# Fitting a minibinder to a Streptomyces DUF6221 family protein

Target sequence: MSEIADFLRARYKQEAHVARLVAEKTGSATWKPDWRRFSHQHFDARVITESGEPVFDGYGEVSATEFVVGYAPRRVLADLDAKLALVDEIEPPMEADGPASDAELHALESHPAYEYRTTSGPRKQWDDADVPPCDDNGDPEPGWERNTDAGRDGWERWDYTEESYWRRPRPDGPLPEHVPRALRIMAQPFAGHPDHKGEEWAP

Starting binder, 74 residues: RERVDVEVSIPADGELRTISFSISSSFLSGDDDDDDEEVFVFFLLLMLRAFGFSISEDDAKEVYAEVRARVRAR

Predicted structure:
Amino acid sequence: MSEIADFLRARYKQEAHVARLVAEKTGSATWKPDWRRFSHQHFDARVITESGEPVFDGYGEVSATEFVVGYAPRRVLADLDAKLALVDEIEPPMEADGPASDAELHALESHPAYEYRTTSGPRKQWDDADVPPCDDNGDPEPGWERNTDAGRDGWERWDYTEESYWRRPRPDGPLPEHVPRALRIMAQPFAGHPDHKGEEWAP
Amino acid sequence: RERVDVEVSIPADGELRTISFSISSSFLSGDDDDDDEEVFVFFLLLMLRAFGFSISEDDAKEVYAEVRARVRAR
């Protein structure tokens, strides 16, 4: 369990919550500028929804209007989704002790809190033939037993040569320098947050 | 249709600078909803950033409380 990844997920989820509220309160997640409202005595540079409903009025400040449009909820949510996906790419969700997929093994090779290991363990082999499996000389291979249980009819044998890859929490606890630089970089905008660990999480 | 004008005076370089914008009164209506505060703080901080200013979240919440009280007094 990575503290910095959980910190980032909490920060991004809170920002996503606010962006959704803004979309709800304004009636749209998509905004655009509106420069059409010059009156005789006033300039009007504002932010509107796709349907033309007003969202925000900067009272003629064109650069502020364009800046605010760039933070429309759809844009913010897409950015946060990408950041959450990146956090998950760096710190993938881990099941408890159990088999790891090939994709997980690549991510686990240097994971600070989890290790993977190879295990040799028995796997049940199955053969649906009418006769037991035979070697190249036609002699029955040892260890095969007839099994008609569970609606199957064939031969089974335990194979002790097969390897499985497992992940589990490191027995001595996380490695001392386990905070990935990419996550430390992503955490910089939140350095003032009380849960930020400061210099420990500096890039 | 119901709009509330917000003006914020920020000390900068020994002067007060006034930043103005308009938002829907629906962000300030009803009960003391934490959601309305969060939306207001979002717009305030974003607007200030557009002009190169920043304030703390706590200061932004104080602005919300002042604006909300003004709207309710009407």

The site has two parts. Target helices present Val18, Leu21, Val22, Lys25, Ala64, Phe67, Val68 and Tyr71, with the strand residue Trp31 nearby, and face a helix of the binder. Target residues Pro54 to Tyr59, a short strand and its flanking loops, face the binder's strands.

All structures and binding outcomes here are computed, not measured. Each variant is built on the running best, initially the starting binder, and its replacements are carried forward only where stated.

## The helix face and the strand edge

Put simply, p.Glu38Leu is predicted to make this binder stick to the target more tightly. The glutamate in the binder's helix lies against target Val18, while leucine reaches Leu21 as well. A nonpolar side chain probably suits this patch better than a charged one. Although binder Arg3 loses its hydrogen bond to the target's Val55 backbone, this variant becomes the running best.

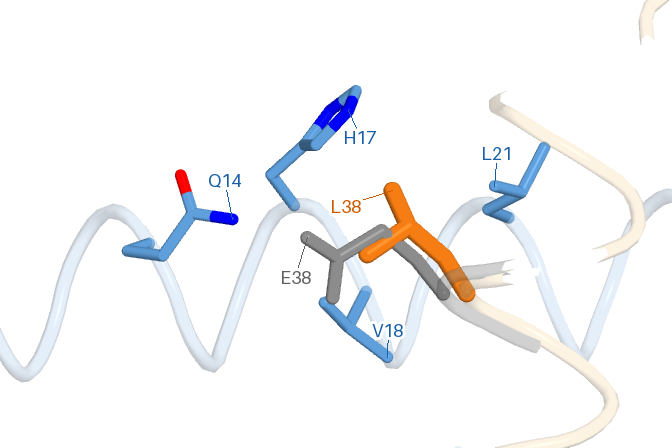
The p.Glu38Leu replacement near target Val18 and Leu21, with the old side chain gray, the new one orange and target residues blue. These views use one predicted model apiece and draw its polar contacts as dashes; some don't hold up in repeat predictions, and the text doesn't count them.

With p.Asp5Tyr + p.Phe42Ile + p.Arg49Lys, predicted affinity falls steeply. In the running best, binder Asp5 and Arg49 hydrogen-bond to target Tyr59 and Tyr71 respectively, and binder Phe42 covers target Val18, Val22 and Trp31. The variant cannot be placed reliably on the target, so its contacts are unknown and no single replacement can be blamed.

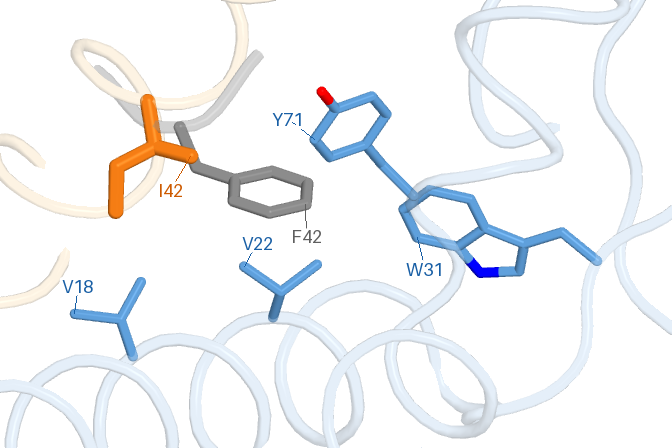
The p.Phe42Ile replacement beside target Val18, Val22, Trp31 and Tyr71.

It would seem that p.Arg3Tyr + p.Leu46Met + p.Arg49Leu leaves computed affinity lower. On the binder's first strand, Tyr3 improves on a glancing contact, meeting target Pro54 and Phe56 and hydrogen-bonding to target Arg46. In the binder's helix, however, Met46 misses target Val68, and Leu49 gives up arginine's contacts with target Phe67 and Tyr71. The helix losses may outweigh the strand gain.

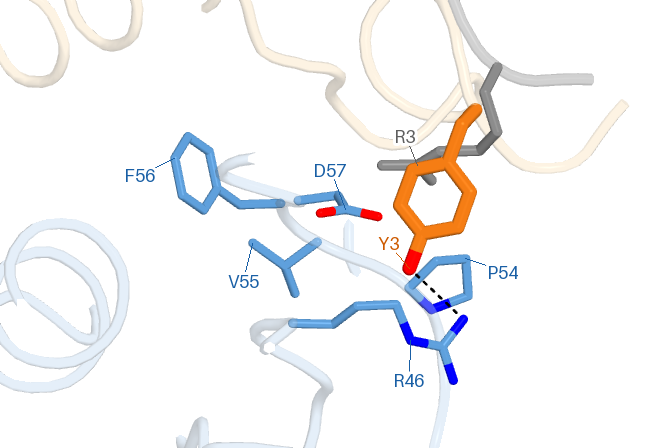
The p.Arg3Tyr replacement near target Arg46, Pro54 and Phe56.

In terms of predicted binding, p.Ile23Val + p.Phe42Leu is a long step backward from the running best. No dependable complex emerges. Binder Ile23 only grazes target Val55 and Phe56, so suspicion falls on removing the well-packed Phe42 ring, though this pair cannot establish that.

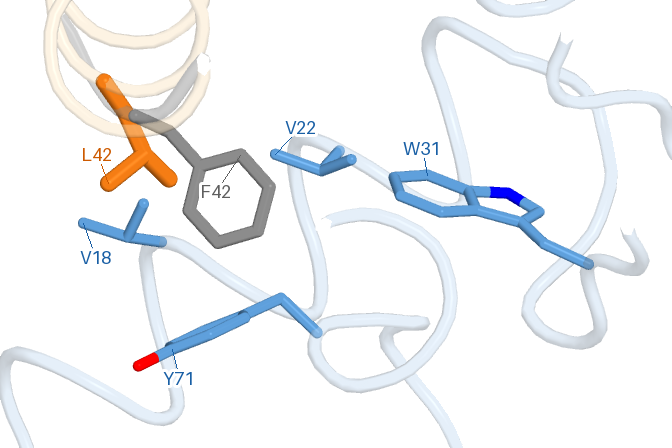
The p.Phe42Leu replacement beside target Val18, Val22 and Trp31.

With p.Phe43Ile, the modelled hold on the target is essentially unchanged. This phenylalanine in the binder's helix touches target Val22, Thr26, Trp31, Val55 and Phe56, whereas isoleucine merely brushes Phe56. The contacts do not explain why so little is lost, and Phe43 stays.

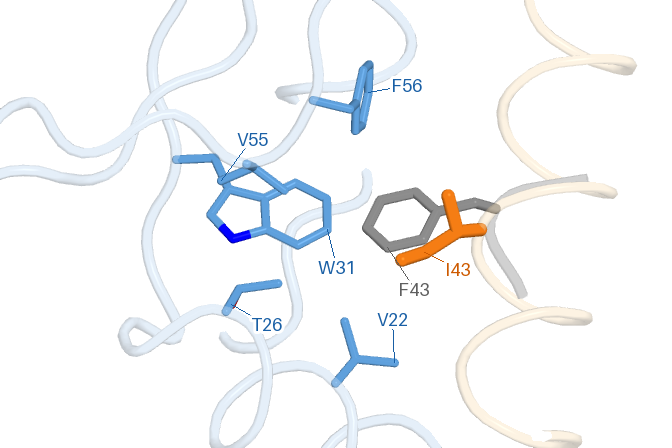
The p.Phe43Ile replacement among target Val22, Trp31, Val55 and Phe56.

Predicted binding after p.Arg3Met + p.Ser24Pro is far better than that of the running best. Binder Met3 rests on target Pro54, which arginine only skims. On the binder's second strand, Pro24 lies against target Val55, where serine has no lasting contact. Both plausibly supply nonpolar surface to a nonpolar edge, although their shares cannot be separated. Both are carried forward.

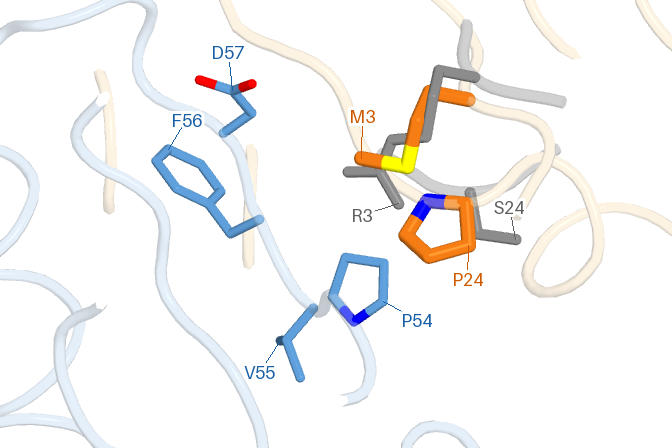
The p.Arg3Met + p.Ser24Pro replacements along target Pro54 to Asp57.

## The nonpolar centre

Put simply, p.Phe42Leu is predicted to make this binder stick much less tightly. Leucine keeps target Val18 but loses Val22 and Trp31, and the binder's strands lose their contacts from Asp5 and Ser20 to target Tyr59. Made alone, this replacement suggests that nonpolar character is not enough and that the breadth of an aromatic ring matters here.

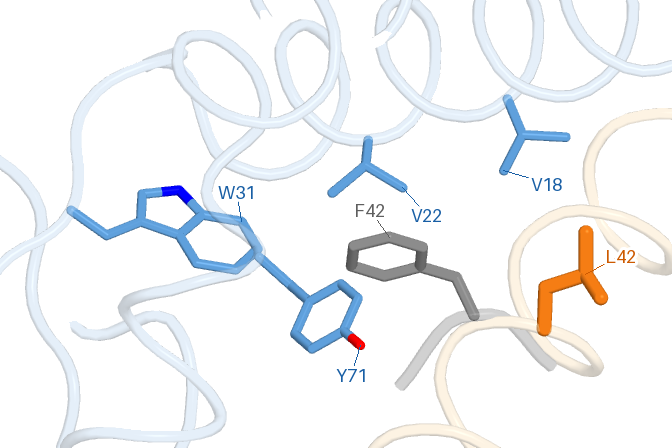
The p.Phe42Leu replacement facing target Val18, Val22 and Trp31.

With p.Arg1Lys + p.Phe43Tyr + p.Leu46Ser, computed affinity drops sharply. Binder Lys1 lacks arginine's salt bridge to target Glu53. Binder Tyr43 hydrogen-bonds to the target's Val55 backbone but leaves Val22 and Trp31. Binder Ser46 hardly reaches target Phe67, where leucine spans Phe67, Val68 and Tyr71. Putting hydroxyl groups into this nonpolar region probably contributes to the loss.

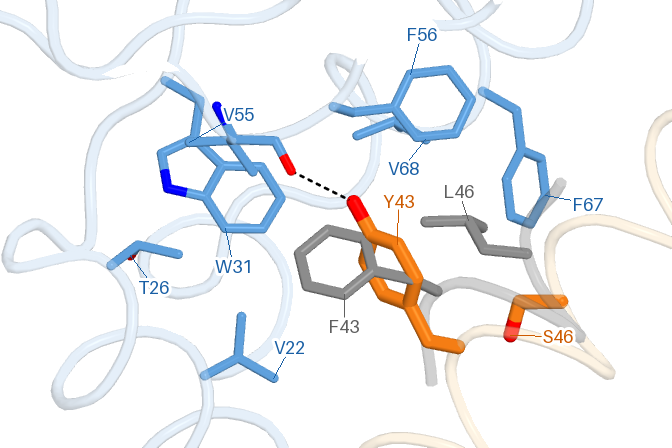
The p.Phe43Tyr + p.Leu46Ser replacements near target Val55, Phe56, Phe67 and Val68.

It would seem that p.Met3Arg + p.Pro24Ser + p.Phe42Arg leaves predicted affinity much lower. The reversions at binder positions 3 and 24 loosen the packing against target Pro54 and Val55. Binder Arg42 forms a salt bridge with target Glu15 but abandons Val22 and Trp31. The new charge pair apparently cannot repay the combined losses.

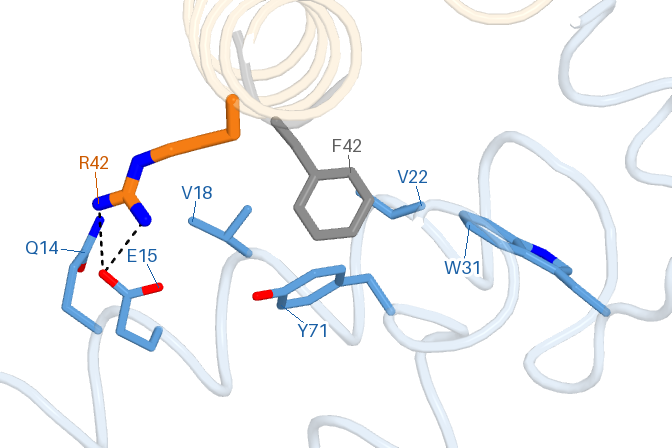
The p.Phe42Arg replacement near target Glu15, Val18, Val22 and Trp31.

In terms of modelled binding, p.Pro24Ser + p.Gly30Ser + p.Met47Ile is a step backward. Binder Ser24 trades proline's packing on target Val55 for a backbone hydrogen bond, possible because serine has an amide hydrogen. In the binder's loop, Ser30 grazes target Lys25 just as glycine does, and in its helix, Ile47 keeps target Phe56 but loses Ala64. Losing the proline is one plausible cause.

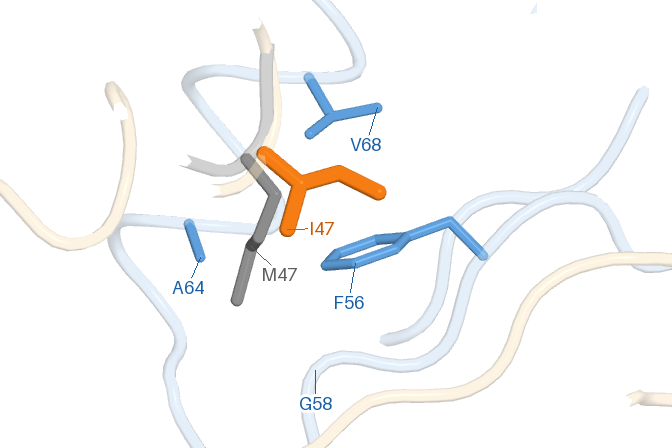
The p.Met47Ile replacement near target Phe56 and Ala64.

With p.Phe43Met + p.Ala50Leu, the predicted hold loosens greatly. Binder Met43 retains only target Val55, while binder Leu50 meets the same target Ala64 and Phe67 as alanine. Since isoleucine is tolerated at 43 in an earlier background, lost packing there may not be the whole explanation. The bulkier Leu50 could also push the helix out of place.

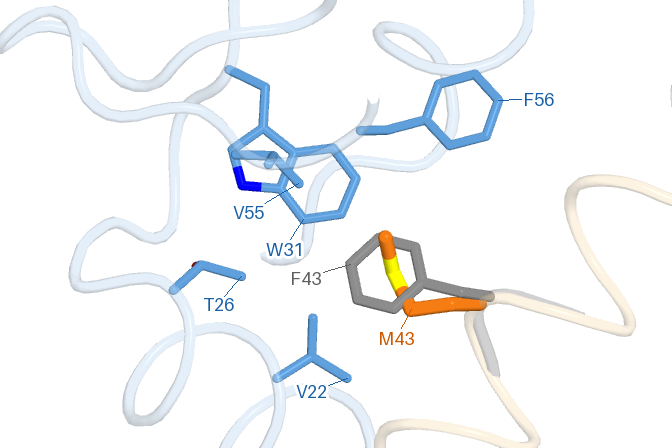
The p.Phe43Met replacement among target Val22, Trp31, Val55 and Phe56.

## The margins of the site

Computed binding after p.Ser20Ala + p.Phe21Gln + p.Asp36Glu is worse than that of the running best. On the binder's second strand, Ala20 swaps packing on target Tyr59 for a hydrogen bond from its backbone, and Gln21 stays against target Phe56 while bonding to the Asp57 backbone. However, binder Ser22 loses its backbone pairing with target Asp57, and binder Glu36 drops the salt bridge to target Lys25. Disturbed strand pairing may be part of the cost.

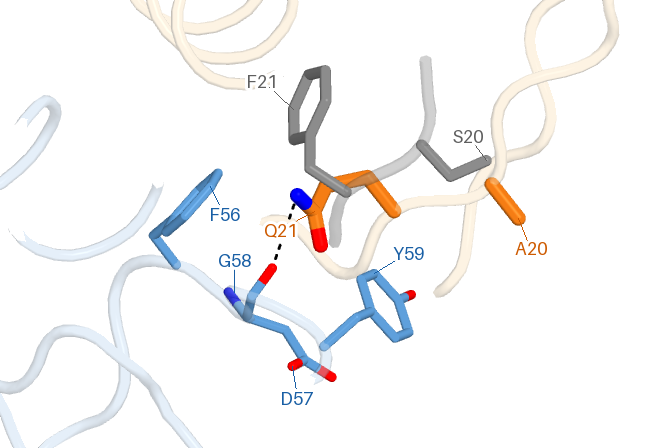
The p.Ser20Ala + p.Phe21Gln replacements along target Phe56 to Tyr59.

Put simply, p.Met3Arg + p.Leu38Phe is expected to make this binder stick far less tightly. Binder Arg3 fails to keep methionine's contact with target Pro54, and binder Phe38 touches target Gln14 and Val18 instead of Val18 and Leu21. Strand contacts with target Phe56 and Tyr59 are lost too. Either replacement could be responsible.

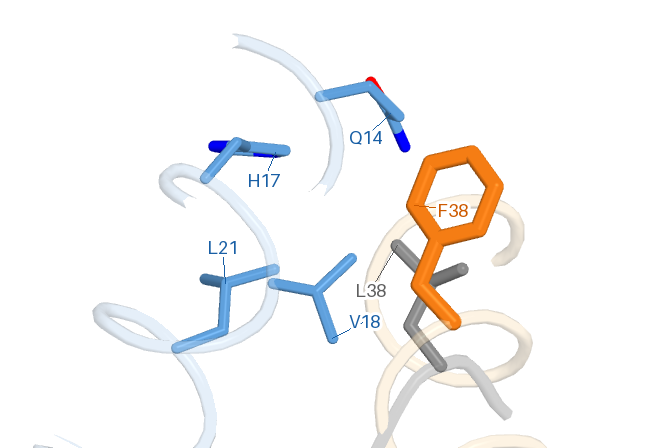
The p.Leu38Phe replacement near target Gln14, Val18 and Leu21.

With p.Leu48Val, predicted affinity stays about where it was. Neither side chain at this position in the binder's helix consistently touches the target, which probably explains the indifference. Leu48 is retained.

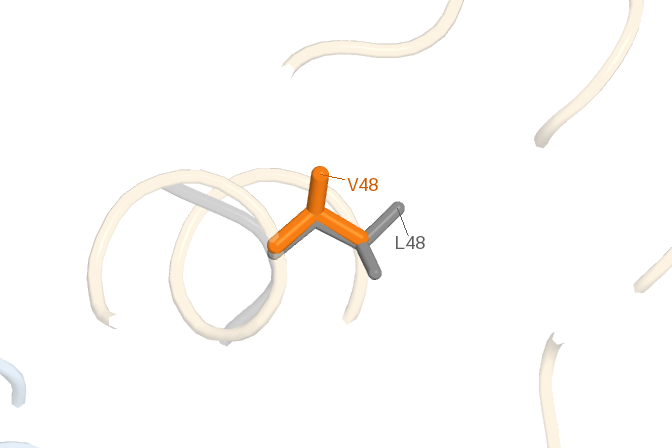
The p.Leu48Val replacement, with no target residue close enough to draw.

It would seem that p.Asp33Glu + p.Met47Gly + p.Phe51Arg leaves modelled affinity higher. Binder position 33 makes no lasting contact either way, and binder Gly47 surrenders most of methionine's packing on target Phe56 and Ala64. Binder Arg51 hydrogen-bonds to the target's Gly58 backbone, where phenylalanine lies against Glu61 and Ala64. Arginine may better suit this polar, acidic loop, but its effect is not isolated. All three replacements enter the running best.

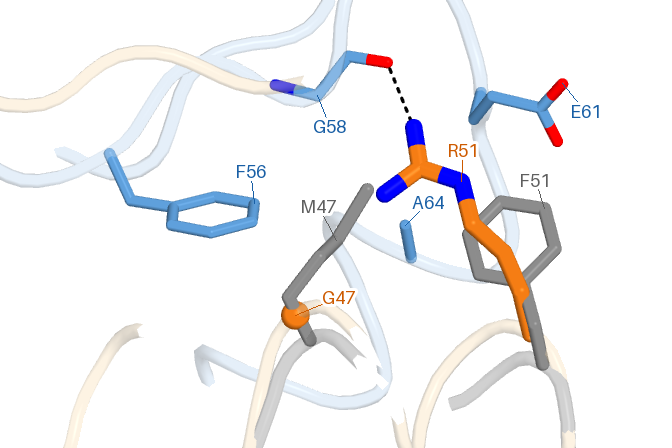
The p.Met47Gly + p.Phe51Arg replacements near target Phe56, Gly58, Glu61 and Ala64.

## Along the binder's helix

In terms of predicted binding, p.Phe42Tyr + p.Gly47Ala is neither a gain nor a loss. Binder Tyr42 keeps target Val18 and Val22, loses Trp31 and hydrogen-bonds to the Tyr71 backbone. Binder Ala47 restores packing on target Phe56. The result fits a preference for an aromatic ring at 42, though the two effects could offset each other. Neither replacement is kept.

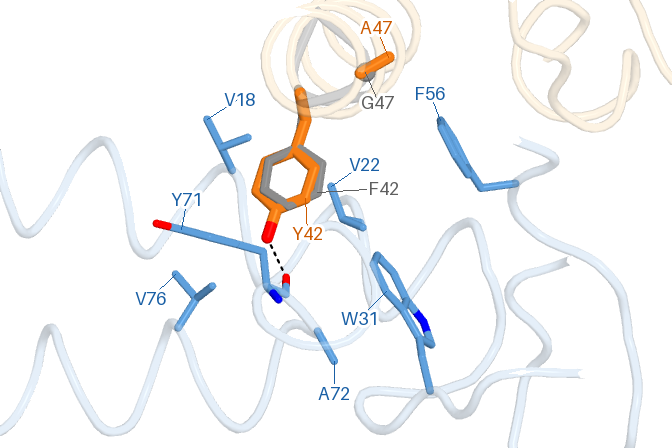
The p.Phe42Tyr + p.Gly47Ala replacements near target Val18, Val22, Phe56 and Tyr71.

With p.Phe43Trp, the computed hold loosens markedly. Tryptophan leaves target Thr26 and adds Phe56 and Val68, but binder Ile23 loses target Phe56 and binder Phe42 loses target Trp31. The larger ring probably crowds its neighbours, so a longer reach need not mean a better fit.

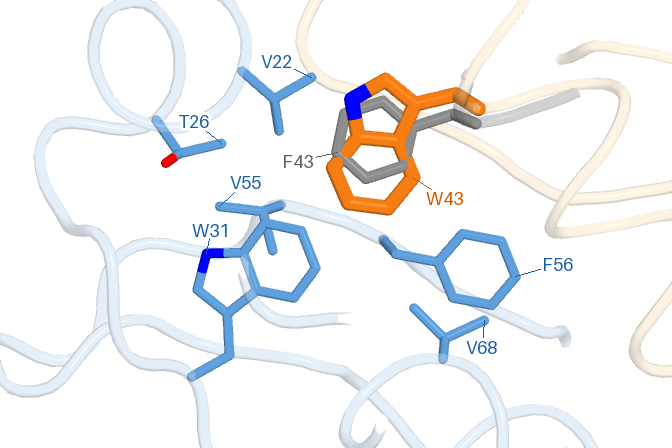
The p.Phe43Trp replacement among target Val22, Trp31, Phe56 and Val68.

Predicted binding after p.Asp36Leu is on par with that of the running best. Leucine only brushes target Lys25, so the salt bridge disappears, while the backbone of binder Ser29 gains a hydrogen bond to that lysine. The bridge appears dispensable, or is compensated, and Asp36 stays.

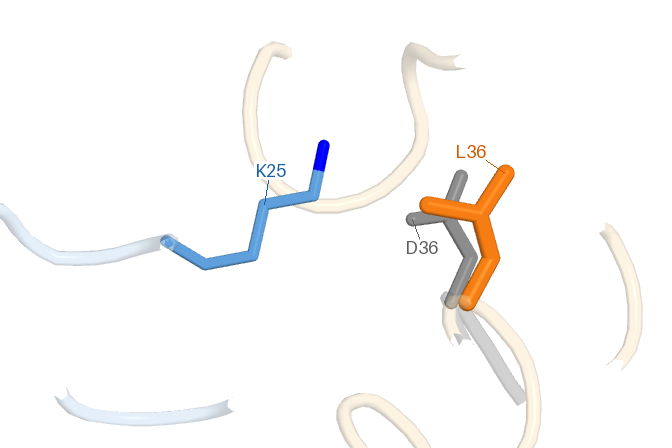
The p.Asp36Leu replacement beside target Lys25.

## What this target wants from a binder

The best design overall carries p.Arg3Met + p.Ser24Pro + p.Asp33Glu + p.Glu38Leu + p.Met47Gly + p.Phe51Arg. Its interface is modelled with confidence, and it is predicted to bind far better than the starting binder.

Final sequence: REMVDVEVSIPADGELRTISFSIPSSFLSGDDEDDDELVFVFFLLLGLRARGFSISEDDAKEVYAEVRARVRAR

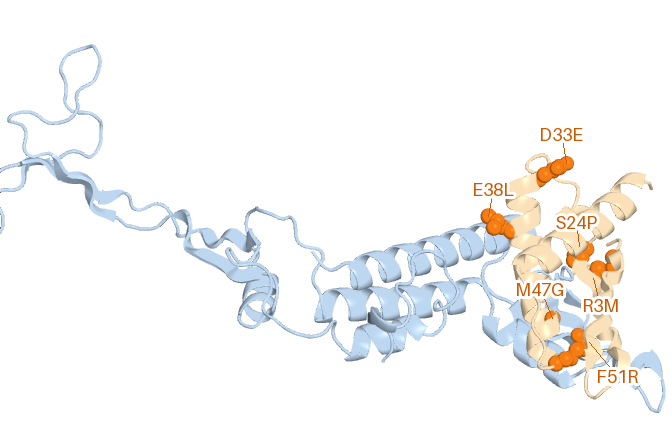
The final complex, with the target pale blue, the binder pale orange and side chains that differ from the start as orange spheres.

The predictions favor a closely fitted nonpolar face on the binder's helix. Position 38 suits leucine, against target Val18 and Leu21. Position 42 calls for an aromatic ring over target Val18 and Val22, with phenylalanine also reaching Trp31. Position 43 accepts phenylalanine, or isoleucine in the one background tried. Leu46 and Ala50 cover the region around target Phe67, and changes there appear only in losing combinations.

On the binder's strands, the predictions favor Met3 and Pro24 together against target Pro54 and Val55, with Ser22 still paired to the target's Asp57 backbone. At the helix end, they favor Arg51 by the target's Gly58 loop, tested only alongside Glu33 and Gly47. Binder positions 36 and 48 each tolerate a substitution.

The predictions argue against a non-aromatic side chain at binder position 42, tryptophan at 43, and trading central nonpolar packing for a new hydrogen bond or salt bridge.